# Fitting a minibinder to an acyl-CoA thioesterase

A protein surface that mixes hydrocarbon with charge poses a chemical problem: a binder must cover the nonpolar side chains without stranding the polar groups beside them. Such a site, built from helix, strands and loops, was the target on a Bacteroidota acyl-CoA thioesterase. All structures and changes in binding described here were computed, and none was checked by measurement.

Target: MDSITTQTRVIFPCDLNNHETLFGGKALMWMDEVAYITVLRYLNHNAVTIAVNKLNYANPVKAGDIIEISGIVTNVGSVKITVHVEIQREEMETGGKSKAIEADFVFAPIDENHKPVRVPAEKI

Starting binder, 79 residues: SAANMTAEELAAELRRLIAELREKAGDSAEGVIQIGEAAVDQLERTGDLSPAMRERLLLQFEFYLDVVEQANADDDDFQ

Structure prediction before any mutation:
């Protein structure tokens, strides 16, 4: 299968909402970036996000947490590519990892005129 | 071009595109809208969004709006 794209971040107080947990929108923005890089590496071709599905906030993320954001291609159709993205939370005291957030990001490939294009058959 | 926009100009343009997408697509665009809203918040709080991310977001919203506008035109033909 395809390579995994991973980013690692430390969570600071400025990343938190008023309830001292990571802003969901900020997490989605970071996840979309990882998903986009994953698609670029798979296709060697530009694409845009057209849907975010199966978003699940399993565990809150708080200041001081280390997170790993990973994306992997899980489905390739003729006109759409799905990247599954997870955020793993790492607890400093134990080093234990738990799933914090996950979602499926759906991309449509586009040409240089920003028109939709089909995924090449050999990549399906 | 996003490369020539100030953070304030980009935030305003993204807000306009987000509002238009919300009006025309409703709930079906919620995930993409949330991404855009987070980007606007980051621009307004820090002014810091990479040039590549700026250009991609504008393209992403414009593409999605084109798709939604075509679908809405088709639906009107069946009413």
């Amino acid at each position: 299968m395809d390579s995994i794209t991973t980013q690692t971040r430390v969570i600071f107080p400025c990343d938190l909402n008023n309830h001292e947990t990571l802003f969901g929108g900020k997490a989605l923005m970071w996840m979309d970036e990882v998903a986009y890089i994953t698609v670029l590496r798979y296709l060697n071709h530009n694409a845009v996000t057209i849907a975010v599905n199966k978003l699940n906030y399993a565990n809150p993320v708080k200041a001081g947490d280390i997170i790993e954001i990973s994306g992997i291609v899980t489905n390739v159709g003729s006109v759409k590519i799905t990247v599954h993205v997870e955020i793993q939370r790492e607890e400093m005291e134990t080093g234990g990892k738990s799933k914090a957030i996950e979602a499926d990001f759906v991309f449509a490939p586009i040409d240089e005129n920003h028109k939709p294009v089909r995924v090449p058959a050999e990549k399906i | 071009s996003a490369a020539n926009m100030t953070a304030e100009e980009l935030a305003a343009e993204l807000r306009r595109l987000i509002a238009e997408l919300r009006e025309k697509a409703g709930d079906s665009a919620e995930g993409v809208i949330q991404i855009g809203e987070a980007a606007v918040d980051q621009l307004e709080r820090t002014g810091d969004l990479s040039p590549a991310m700026r250009e991609r977001l504008l393209l992403q919203f414009e593409f999605y709006l084109d798709v939604v506008e075509q679908a809405n035109a088709d639906d009107d033909d069946f009413q």

Each variant was compared with the parent sequence, meaning the best design up to that point. Changes were always made in the binder, and the contact partners named belong to the target.

## M53->N

Binder M53, in helix 3, lay against target M29. The M53->N variant was judged equivalent to the parent sequence in predicted binding and was not kept. Asparagine only grazed E33, so the methionine contact apparently contributed little.

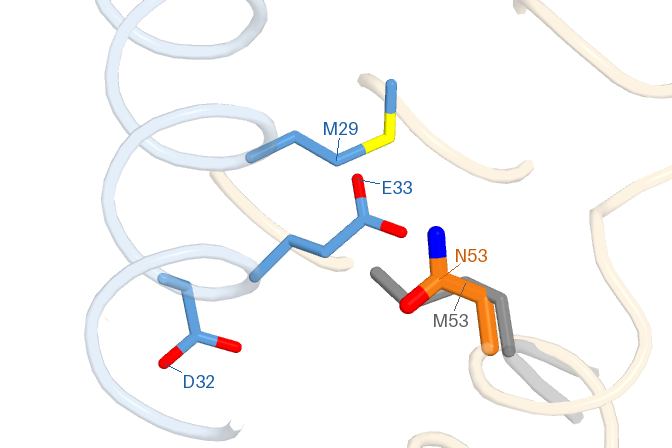
M53->N beside target M29, D32 and E33, with the old side chain gray, the new one orange and target residues blue. In every panel, a dashed line is a polar contact in that particular model; the description keeps to bonds found in a majority of the models.

## Q42->D + Y64->F

Q42, in helix 2, brushed target M29, while Y64, in helix 4, rested on I50 and hydrogen-bonded to its backbone. Carrying both changes, the binder formed a modelled interaction that matched the parent's, and the parent stayed. D42 gained a salt bridge to K26, and F64 kept the packing without the hydrogen bond. These effects may have cancelled, or both may have been small.

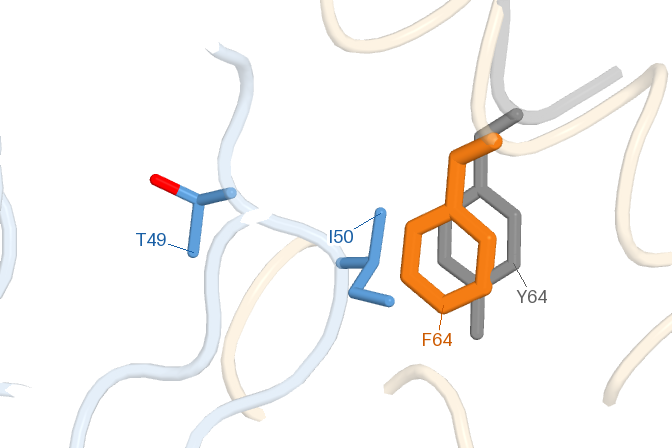
Y64->F with target T49 and I50.

## I35->A

I35, in helix 2, contacted target L28 and D32. For predicted binding, I35->A was harmful, and it was discarded. No reliable pose emerged, but alanine was probably too short to fill the space against the target helix.

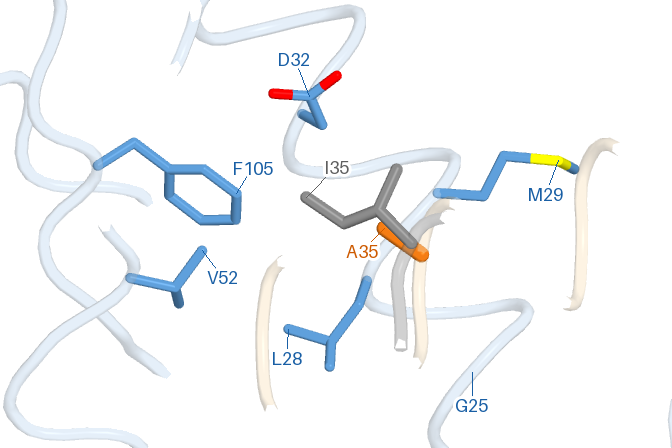
I35->A near target L28, M29, D32 and F105.

## Q60->Y

Q60, in helix 3, lay against target strand residues V48 and T49. Q60->Y was expected to lower affinity and was dropped. The variant could not be placed with confidence; the aromatic ring may have crowded the strand.

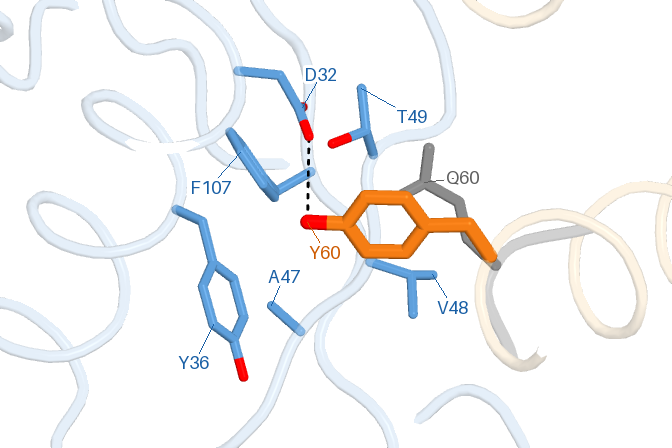
Q60->Y near target D32, Y36, V48 and T49.

## V32->Y + L59->R

Binder V32, in helix 2, covered target T49, I50 and A51, and L59, in helix 3, met V48, I110 and H114. The variant behaved in the model as a compromised binder and was rejected. Its pose was uncertain. Either larger side chain might have fitted poorly.

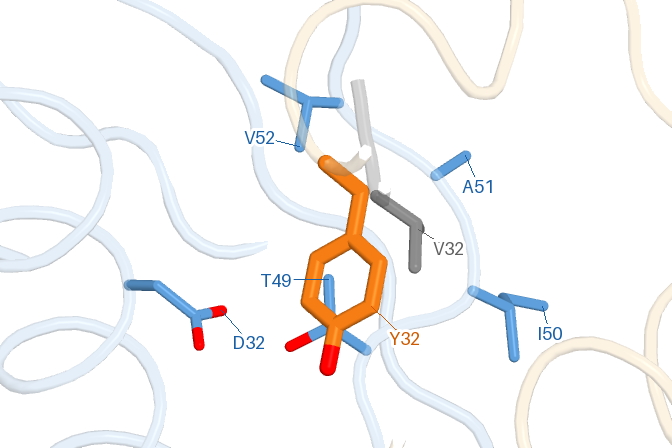
V32->Y beside target T49, I50 and A51.

## I35->A + R45->L

I35 packed against target L28 and D32, while R45, also in helix 2, sat near the like charge of K26. Predicted binding was judged far worse, and the parent stood. Again no dependable pose was found. Since I35->A alone had cost less, R45->L seemed to add harm despite removing a possible repulsion.

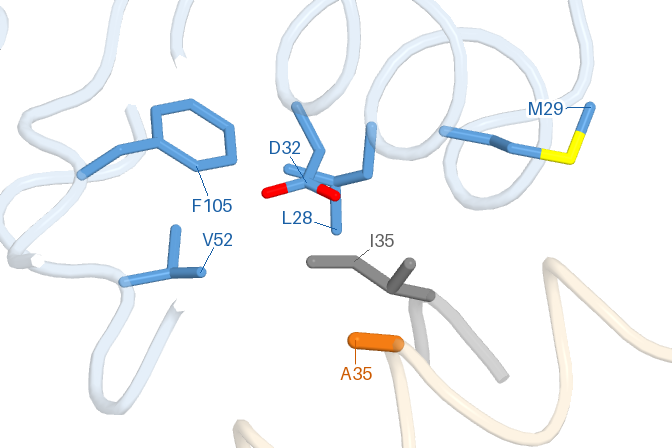
I35->A, laid onto the earlier design's pose, near target L28, D32 and F105.

## Y64->I

Y64 offered target I50 both ring packing and a backbone hydrogen bond. Carrying Y64->I, the binder formed a stronger predicted interaction, and this variant became the parent sequence. Isoleucine retained the packing, and binder R45 no longer lay close to K26. The hydrogen bond was evidently dispensable; a more compact side chain may have seated better on I50.

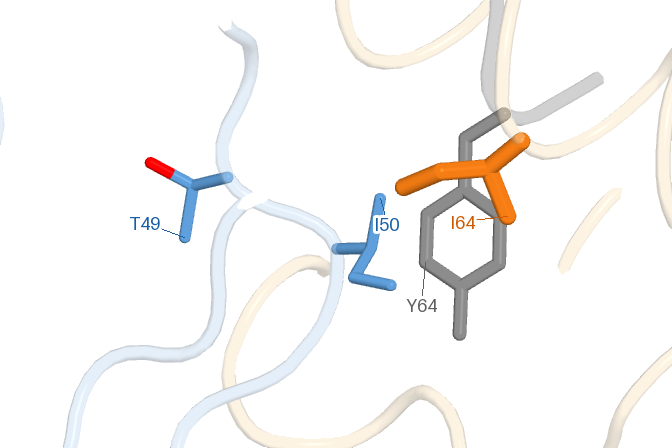
Y64->I with target T49 and I50.

## Q34->H + F63->M

Q34, in helix 2, touched target L28, and loop residue F63 spread across V48, I50, A108, I110 and P116. The pair was detrimental to computed binding and was set aside. H34 still met L28, but M63 missed I50 and A108, and binder V32 also lost I50. Thinner packing was a plausible cause, although neither change was tested alone.

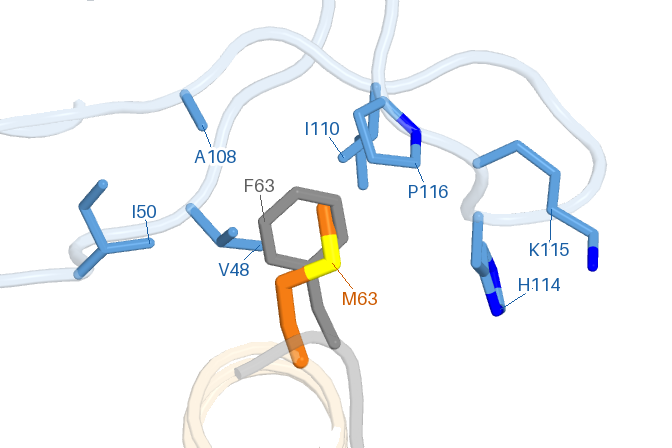
F63->M among target V48, I50, A108, I110 and P116.

## F63->G + I64->H

F63 occupied that same nonpolar patch, and I64 rested on target I50. Together the changes were expected to raise affinity, and both were carried forward. The pose shifted: G63 scarcely reached H114, while H64 stayed on I50. Binder Q60 gained a hydrogen bond to the T49 backbone, V68 reached I50, and Q70 reached P116, although V32 left I50 and Q60 left V48. Glycine may have permitted a repositioning that methionine had not, but the credit belonged to the pair.

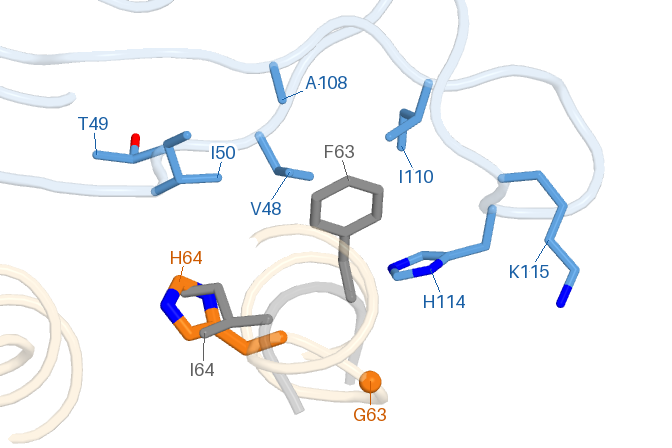
F63->G + I64->H near target V48, I50, I110 and H114.

## V68->R + F78->E

V68, in helix 4, now lay on target I50, whereas binder F78, in a loop, had no stable partner. The variant behaved as a severely compromised binder in the prediction and was discarded. R68 hardly touched I50, and E78 remained unengaged. Binder V32 and Q60 gained contacts, but L59 lost V48 and N72 lost its hydrogen bond to K80. A long, charged side chain probably suited I50 poorly, though F78->E may have contributed.

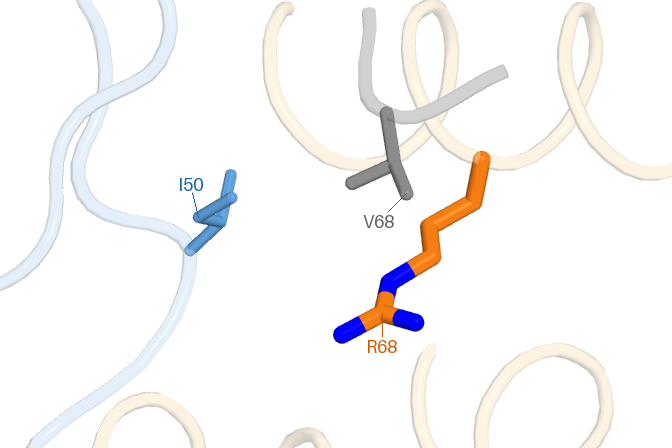
V68->R beside target I50, with the old binder laid onto the new pose.

## V68->I

V68 packed against target I50. The V68->I variant was judged worse in modelled binding, so valine stayed. Isoleucine kept the contact, and binder V32 gained T49 and I50. The contacts therefore did not explain the loss; space at position 68 may have been tight.

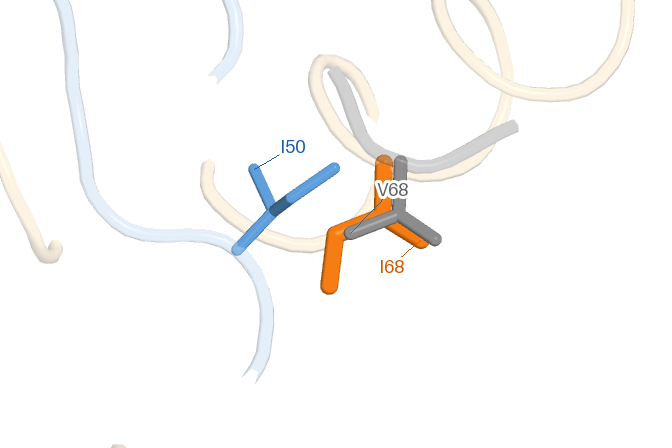
V68->I against target I50.

## I35->N + R56->F

I35 lay against target L28 and D32, while R56, in helix 3, formed a salt bridge with D32 and leaned on Y36. With both changes, the predicted interaction was far weaker, and neither was kept. No trustworthy pose resulted. Making a nonpolar contact polar while removing the partner of D32 could have hurt in both places.

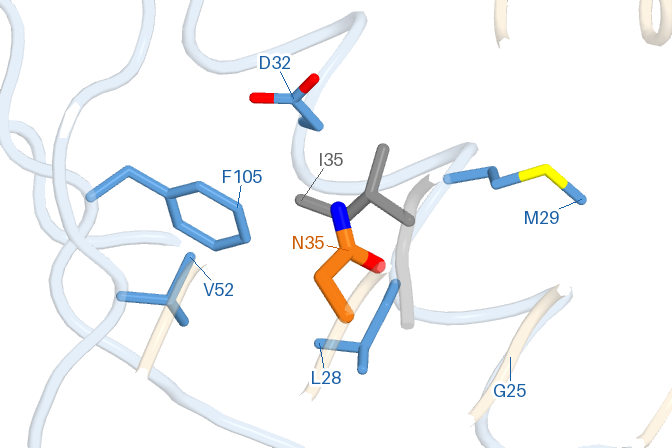
I35->N near target L28, M29, D32 and F105.

## Q60->H + E62->Q

Q60 packed on target T49 and hydrogen-bonded to its backbone, and the backbone of loop residue E62 bonded to H114. The pair was very harmful to predicted binding and was rejected. H60 preserved both T49 contacts, but Q62 disengaged, and binder L59 lost V48 and I110. A ring at position 60 or the lost charge at 62 may have unsettled this region.

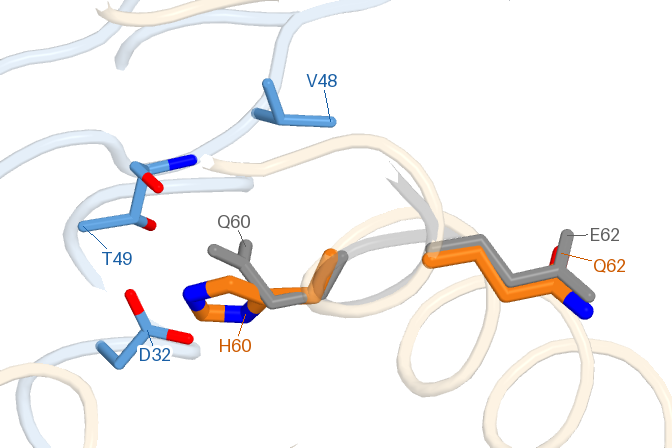
Q60->H + E62->Q, with target D32, V48 and T49 drawn.

## L59->D + Q60->I

L59 touched target V48, I110 and H114, with a backbone hydrogen bond to H114, and Q60 held T49. These changes were expected to raise affinity, giving a new parent sequence. D59 kept its H114 contacts and exchanged the other packing for a hydrogen bond to N46. I60 only skimmed D32, V48 and T49, while the backbone of binder D76 gained a bond to S78. The new polar contacts may have outweighed those lost, but neither change was isolated.

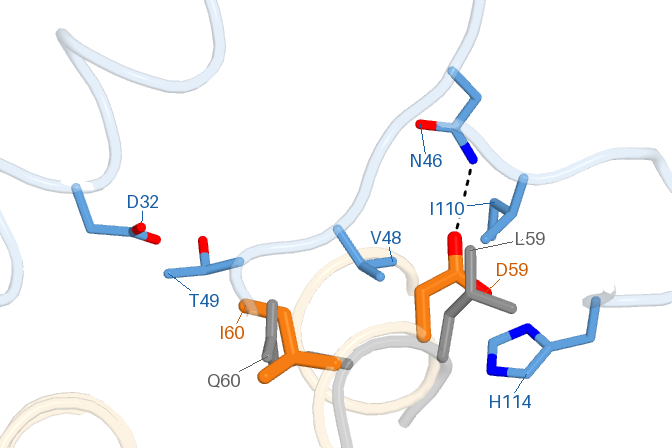
L59->D + Q60->I near target N46, V48, T49 and H114.

## Q34->A + A71->S

Q34 lay on target L28, and A71, in helix 4, on P116. The variant behaved as a much poorer binder in the model and was dropped. A34 barely reached L28, and S71 left P116. Binder V68 lost I50, and the backbones of D59 and E62 released H114. New contacts from V32 and the D59 side chain apparently could not offset this loosening.

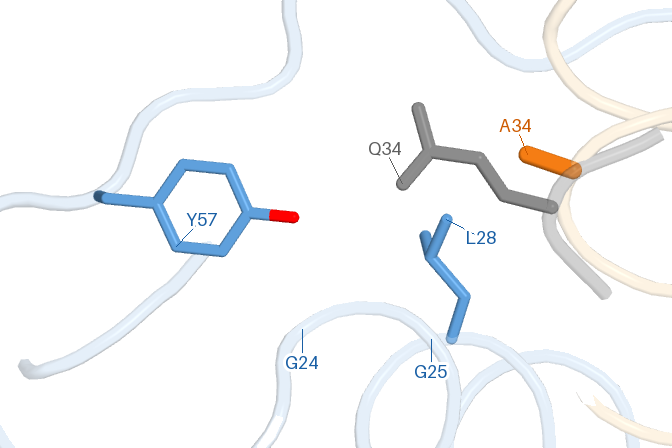
Q34->A near target G25, L28 and Y57.

## Q70->I

Q70, in helix 4, rested on target P116. The Q70->I variant was judged equivalent in predicted binding, and the parent was retained. Isoleucine also met P116, while binder D76 lost its bond to S78. Either side chain seemed able to cover the proline.

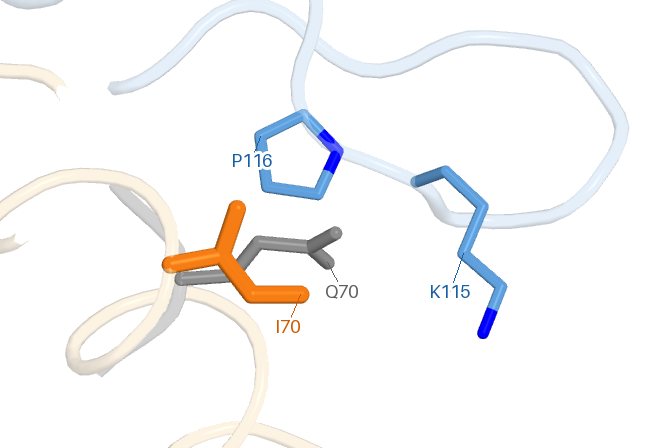
Q70->I beside target K115 and P116.

## The resulting design

The best design carried L59->D + Q60->I + F63->G + Y64->H. It had a confidently modelled interface and was predicted to bind far better than the starting binder.

Final sequence: SAANMTAEELAAELRRLIAELREKAGDSAEGVIQIGEAAVDQLERTGDLSPAMRERLLDIFEGHLDVVEQANADDDDFQ

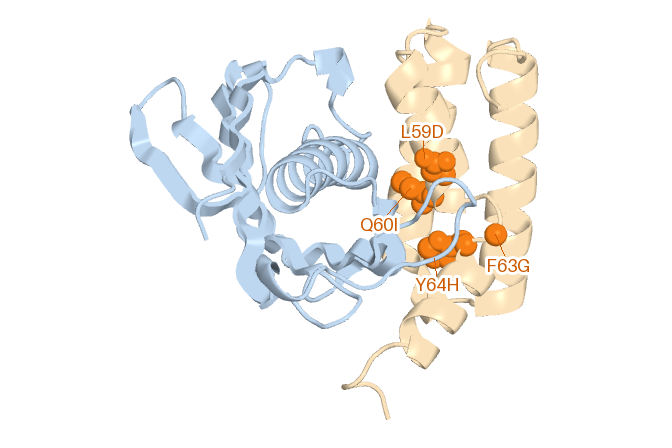
The final complex, with the target pale blue, the binder pale orange and side chains that differ from the start as orange spheres.

## What the target favored

The predictions favored nonpolar packing of the right size: binder I35 against target L28, D32 and F105, and V68 against I50. Position 64 also covered I50 but needed no hydrogen bond to it, and histidine there did well alongside G63. Support for Q34 on L28, A71 on P116 and R56 opposite D32 came only from paired changes.

Around this packing, the favored design used polar partners. Binder D59, introduced with I60, bonded to N46, and the backbones of D59 and E62 held H114. Binder D75 and D76 formed salt bridges with K80 and R118, although these were never varied. Positions 53 and 70 tolerated the substitutions tried.

The predictions argued against shrinking I35, enlarging V68 or placing a ring at position 60 and, less certainly, against tyrosine at 32, leucine at 45 or arginine at 59. Overall, they favored a close fit with polar partners around it over sheer hydrophobic bulk.